# An antibody Fv against a lactococcin 972 family bacteriocin

The target is a lactococcin 972 family bacteriocin from Mycetocola, possibly a single domain of the full protein.

Target sequence: MQYPAEGGFWQYGFKNAAIRSYYTVNRVHGSTVVLNGSETVRSVDTAPQKKSVAEKPALNYWGNDDAYYYRVL

Starting Fv: VH: EVKLEESGAELVRPGASVTLSCAASGYFAFYGSMHWVKQPPVGGLEWIGTLDLRNGKTAYNQNFKGRATLTADKSSSTAYMELRSLTSEDSAVYYCTRGVVLIFPDSPTVVLDYWGQGTSVTVSS VL: DIQMTQSPSSLSASLGGKVTITCQSSQDISKRLGWYQHKPGKGPRLLIHYASYLEPDIPSRFSGSGSGRDYSFSISNLEPEDTATYYCLQHRKLPFTFGAGTKLELK

The site centers on the strand from Ala67 to Val72, with nearby strands and the loops bearing Glu6, Val28, Gly37, Asp45 and Leu73. The Fv meets it mainly through CDR-H1, CDR-H3 and CDR-L2. Heavy- and light-chain residues carry the prefixes H: and L:, target residues carry none, and numbering is sequential along each chain.

All structures and binding changes here are computed predictions, not experimental observations. Each variant is made from, and compared with, the best design so far, called the working design.

## H:I103Y, H:P108S and L:Y53L

Predicted binding is improved, and this variant becomes the working design. H:Tyr103 keeps the isoleucine's backbone hydrogen bond to Tyr70 and its packing with Glu6 and Tyr70, but leans on Val72 instead of Arg71. The smaller L:Leu53 retains Val34 and Ala67 while releasing Gly37 and Tyr69. H:108 makes no lasting contact in either form.

Nearby, H:Pro105 settles against Trp10 and Tyr12, and L:Leu54 gains a backbone hydrogen bond to Gly37, although H:Val101 and L:Ser52 lose hydrogen bonds. The added packing may help, but no single replacement can be credited.

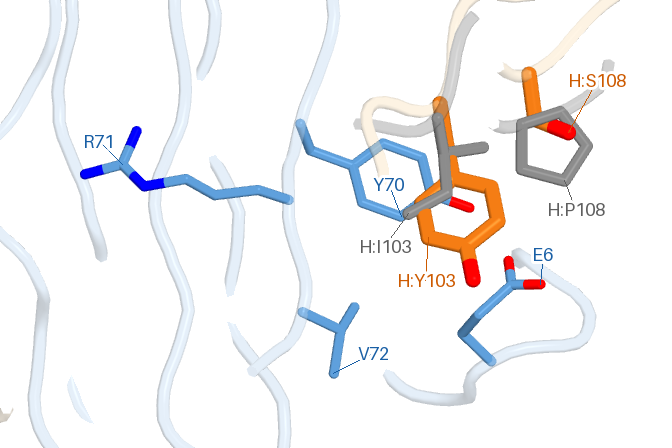
H:I103Y and H:P108S with Glu6, Tyr70, Arg71 and Val72; old side chains are gray, new ones orange and target residues blue. In every panel, a dashed line is a polar contact in that particular model; the description keeps to bonds found in a majority of the models.

## H:G32A, H:L102V and H:F104W

The variant is predicted to bind much more weakly. H:Ala32 rests against Leu73, which glycine only grazes, and H:Val102 and H:Trp104 both remain on Tyr69. Hydrogen bonds even appear from H:Val101 to Val72 and from H:Tyr114 to Arg42. The contacts do not explain the loss, though a shorter branch and a larger ring may fit Tyr69 less well.

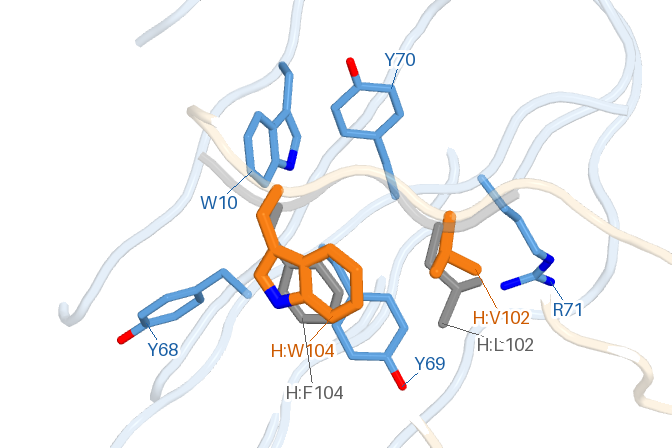
H:F104W and H:L102V with Trp10 and Tyr68 through Arg71.

## H:Y31I and H:V101S

This pair is less likely to bind, by the model. H:Ile31 touches Val28 and Leu73 as the tyrosine does, and H:Ser101 forms a backbone hydrogen bond to Val72. With partners preserved, the cause is unclear; isoleucine may cover these nonpolar side chains less fully than a flat ring.

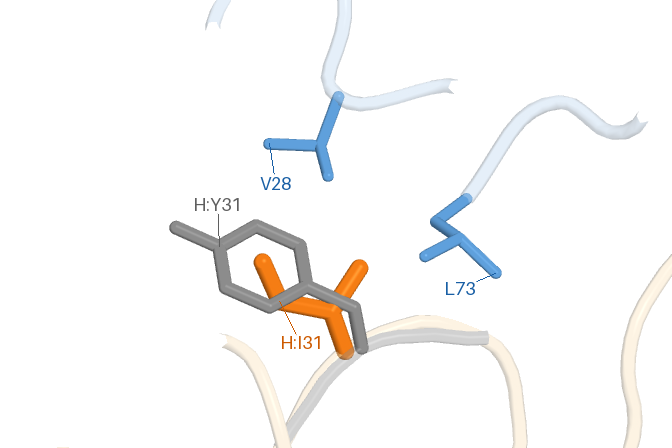
H:Y31I with Val28 and Leu73.

## H:F28L and H:R98L

Together these replacements are predicted to be deleterious. H:Phe28 spans Val28, Asp45 and Ala47, whereas leucine reaches only Val28. Removing the charge of H:Arg98 abolishes its salt bridge with Asp45. H:Tyr31 also leaves Val28, and H:Arg54 leaves Arg27. A new salt bridge from H:Asp113 to Arg42 apparently cannot offset this loosening.

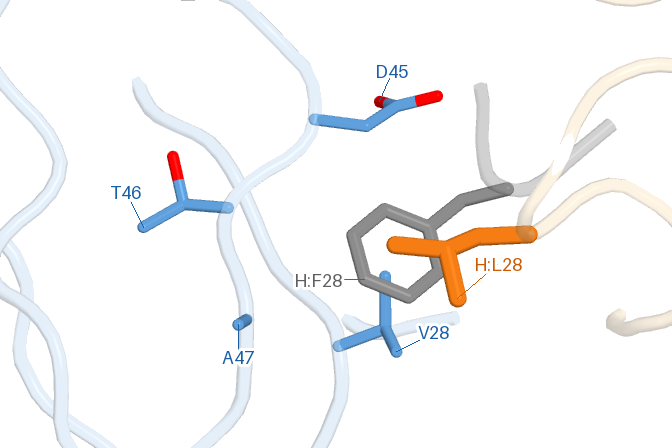
H:F28L with Val28, Asp45, Thr46 and Ala47.

## H:Y27R and L:L53N

Predicted binding is reduced. H:Arg27 brings a positive charge near Asp45 but, like the tyrosine, only brushes it and forms no salt bridge. L:Asn53 stays on Val34 and hydrogen-bonds to Tyr69, but gives up Ala67, while L:Leu54 loses its backbone bond to Gly37. A polar amide may be a poor match for this small hydrophobic patch.

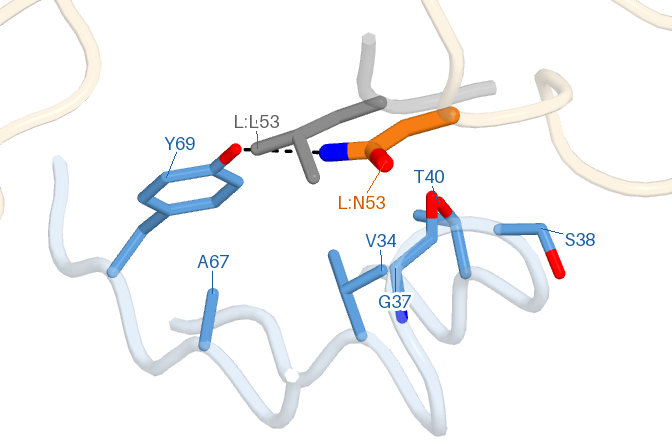
L:L53N with Val34, Gly37, Ser38, Thr40, Ala67 and Tyr69.

## H:G32Q and H:Y103G

Here predicted binding is essentially unchanged, and the working design is retained. H:Gly103 loses the side-chain packing but keeps the backbone hydrogen bond to Tyr70. H:Gln32 hydrogen-bonds to Arg27 and to the Leu73 backbone. CDR-H1 also rearranges: H:Phe28 loses its partners, while H:Tyr27 and H:Phe30 take over Val28. Gains and losses plausibly cancel, so neither replacement need be neutral alone.

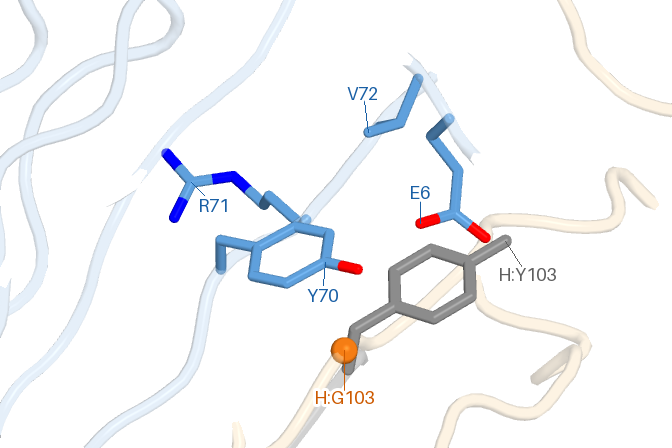
H:Y103G with Glu6, Tyr70, Arg71 and Val72.

## H:L102K, H:Y103H and L:S52Y

The model makes this variant far less likely to bind. H:Lys102 still lies against Tyr69. H:His103 keeps its hold on Tyr70, hydrogen-bonds to Glu6 and leaves Val72, while L:Tyr52 reaches Gly37 and Asp65. Little here accounts for so large a drop. One possibility is the cost of placing lysine's charge in a nonpolar setting near Arg71.

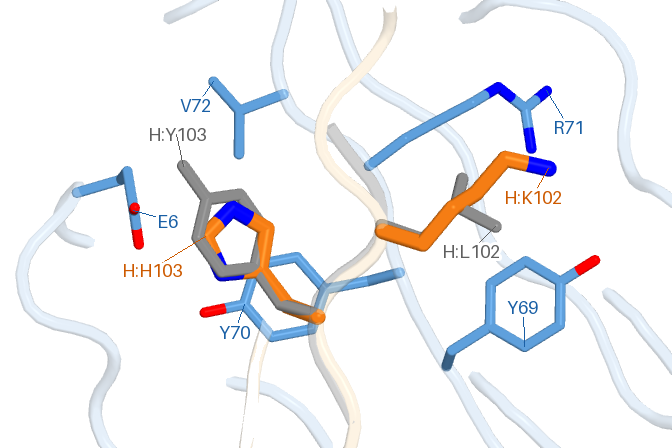
H:Y103H and H:L102K with Glu6 and Tyr69 through Val72.

## L:R32K and L:L54F

The pair is predicted to be beneficial, and both replacements enter the working design. Neither residue at L:32 engages the target steadily. L:Phe54 reproduces the leucine's contacts, lying against Ser38 and hydrogen-bonding through its backbone to Gly37 and Thr40, while L:Leu53 slips off Val34. No new contact explains the gain; the ring may simply cover Ser38 better.

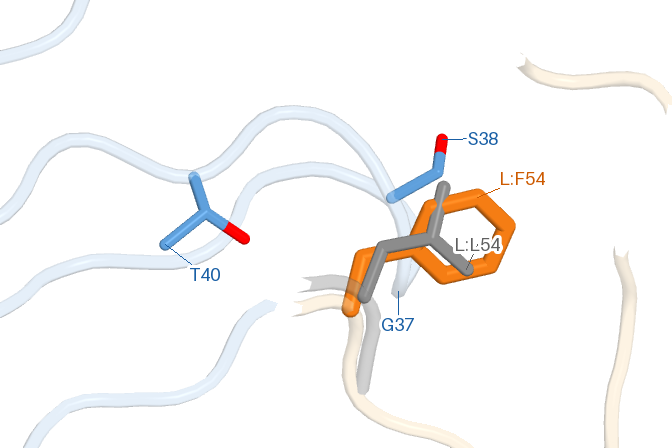
L:L54F with Gly37, Ser38 and Thr40.

## H:Y103I and L:F54L

Restoring these starting residues reduces predicted binding. Each keeps the partners of the aromatic residue it replaces, and H:Val101 and L:Leu53 regain their contacts with Val72 and Val34, respectively. The difference may lie in how much surface a ring buries at one or both positions.

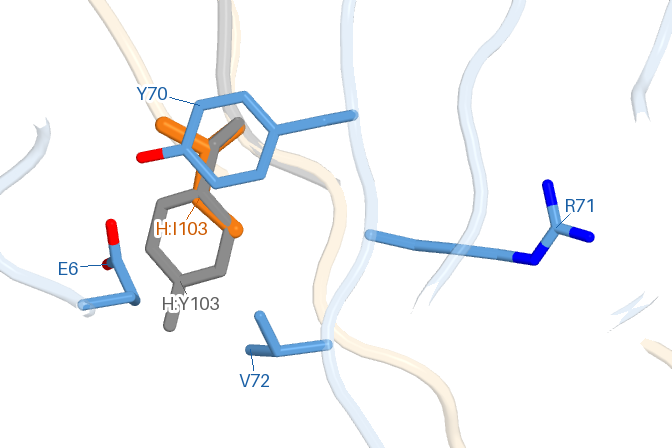
H:Y103I with Glu6, Tyr70, Arg71 and Val72.

## H:G32Y and H:F104E

Predicted binding is sharply reduced. The complex cannot be modelled with confidence, so new contacts cannot be assigned. In the working design, H:Gly32 lies near Leu73 and H:Phe104 rests on Tyr69. A rigid ring could crowd the first site, and a carboxylate would poorly replace aromatic packing at the second.

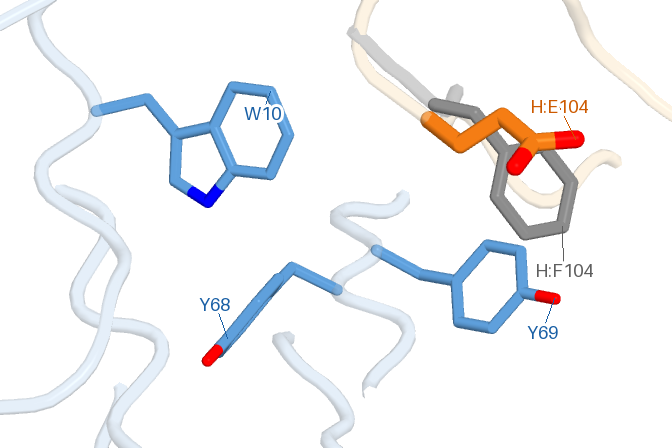
H:F104E with Trp10, Tyr68 and Tyr69.

## H:F28W and H:G32L

With these replacements the Fv is predicted to bind far more weakly. H:Trp28 keeps no stable hold on Val28, Asp45 or Ala47, and H:Leu32 merely skims Leu73. As in the H:F28L variant, H:Tyr31 leaves Val28 and H:Arg54 leaves Arg27. The added bulk seems to unseat CDR-H1 instead of filling space.

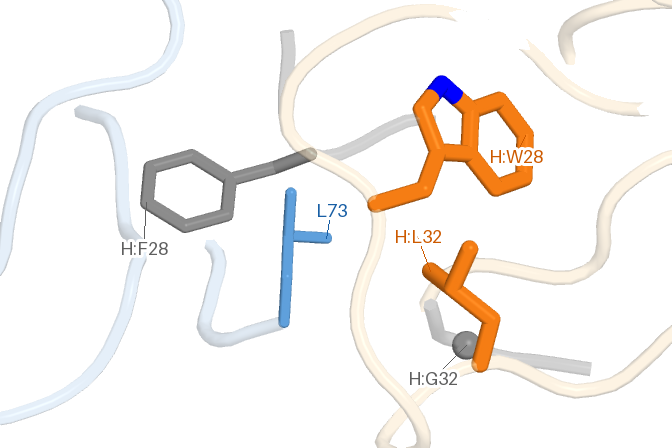
H:F28W and H:G32L with Leu73, the old binder superimposed on the new pose.

## H:Y31N and L:F54L

This combination is predicted to be deleterious. H:Asn31 still touches Val28 and Leu73, but offers them a small polar surface. L:Leu54 preserves the phenylalanine's contacts, L:Leu53 regains Val34, and H:Val100 loses Arg71. Both variants containing L:F54L fare worse, which suggests a preference for the ring, although neither isolates it.

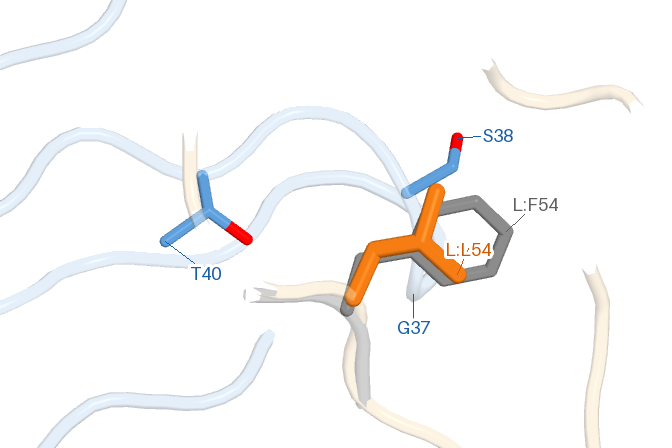
L:F54L with Gly37, Ser38 and Thr40.

## H:Y27W and L:H91D

The variant is more likely to bind, by the model, and becomes the working design. Where tyrosine only grazes Asp45, H:Trp27 lies against it and hydrogen-bonds to its backbone. An indole suits this role, combining a broad face with an NH donor. L:91 has no steady target contact before or after, so tryptophan is the likelier contributor, though an indirect effect of the aspartate remains possible.

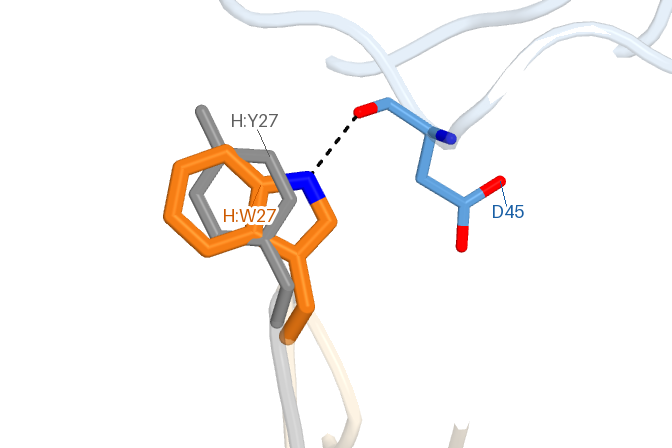
H:Y27W with Asp45.

## H:G32S and L:L53G

These replacements are predicted to be strongly deleterious. H:Ser32 makes closer contact with Leu73, but L:Gly53 has no side chain to offer Ala67. Its neighbor L:Phe54 also loses Ser38 and the backbone bonds to Gly37 and Thr40. Glycine's flexibility may let this stretch of CDR-L2 fall away from the target.

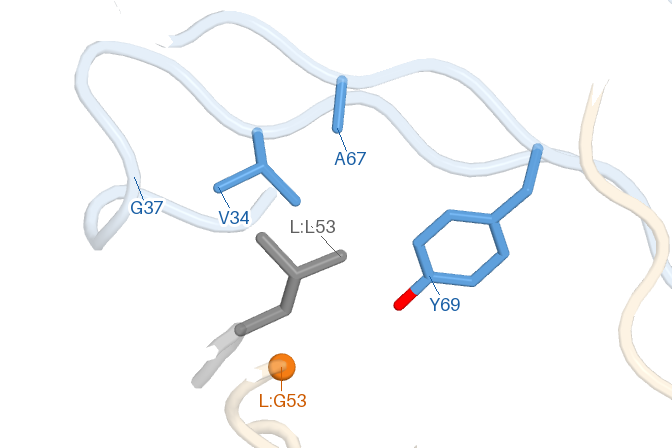
L:L53G with Val34, Gly37, Ala67 and Tyr69.

## H:Y103N and H:F104L

Predicted binding falls steeply. H:Asn103 keeps Tyr70 and adds a hydrogen bond to its backbone, but loses Glu6. H:Leu104 stays on Tyr69, while L:Leu53 shifts from Ala67 to Gly37. New contacts from H:Leu102 to Arg71 and H:Pro105 to Gln2 bring no rescue. Since glycine at H:103 is tolerated in another combination, suspicion falls on losing the H:Phe104 ring, though this is not tested alone.

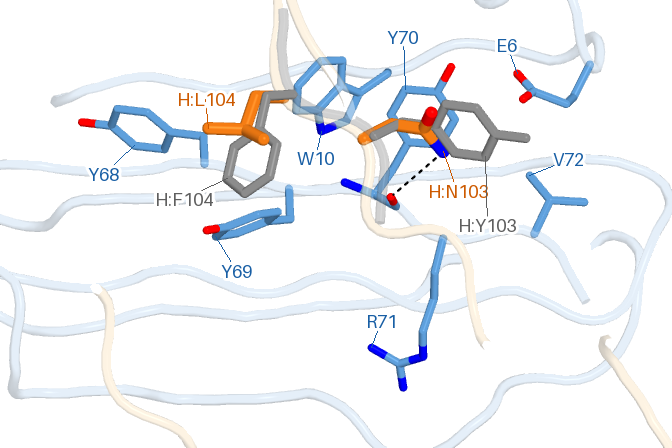
H:Y103N and H:F104L with Glu6, Trp10 and Tyr68 through Val72.

## The final design

The best design overall carries H:Y27W, H:I103Y, H:P108S, L:R32K, L:Y53L, L:L54F and L:H91D. It is predicted to bind much more tightly than the starting Fv, and its interface is modelled with confidence.

Final Fv: VH: EVKLEESGAELVRPGASVTLSCAASGWFAFYGSMHWVKQPPVGGLEWIGTLDLRNGKTAYNQNFKGRATLTADKSSSTAYMELRSLTSEDSAVYYCTRGVVLYFPDSSTVVLDYWGQGTSVTVSS VL: DIQMTQSPSSLSASLGGKVTITCQSSQDISKKLGWYQHKPGKGPRLLIHYASLFEPDIPSRFSGSGSGRDYSFSISNLEPEDTATYYCLQDRKLPFTFGAGTKLELK

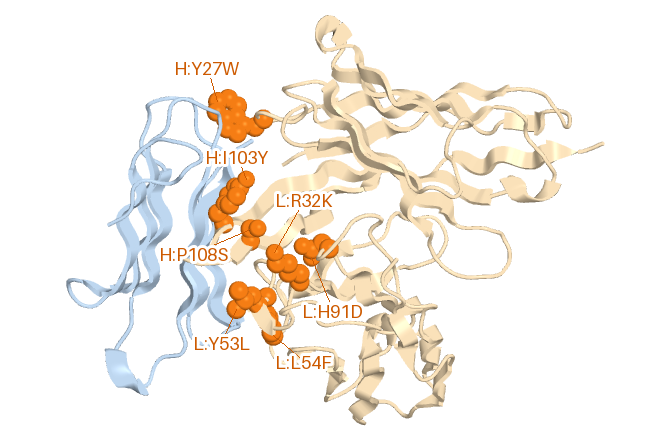
The final complex, with the target pale blue, the binder pale orange and side chains that differ from the start as orange spheres.

## What the target asks of a binder

Because every variant combines replacements, these preferences are inferences. Along the central strand, the predictions favor a backbone hydrogen bond from H:103 to Tyr70, preferably with tyrosine there, and leucine at H:102 and phenylalanine at H:104 against Tyr69. H:Val100 covers Arg71 and Leu73, and H:Pro105 covers Trp10 and Tyr12.

Around Val28 and Asp45, they favor tryptophan at H:27, phenylalanine at H:28, tyrosine at H:31 and the H:Arg98 salt bridge. In CDR-L2, they favor nonpolar leucine at L:53 against Ala67 and phenylalanine at L:54, its backbone bonded to Gly37 and Thr40. The L:Glu55 salt bridge to Arg42 and the L:His49 hydrogen bond to Tyr69 persist but are untested.

The predictions argue against replacing H:Phe104, resizing H:Phe28, putting charge at H:102, or using glycine or asparagine at L:53. Glycine is the safest choice at H:32, where only the glutamine variant holds level. Extra hydrogen bonds generally fail to repay lost nonpolar packing in these models.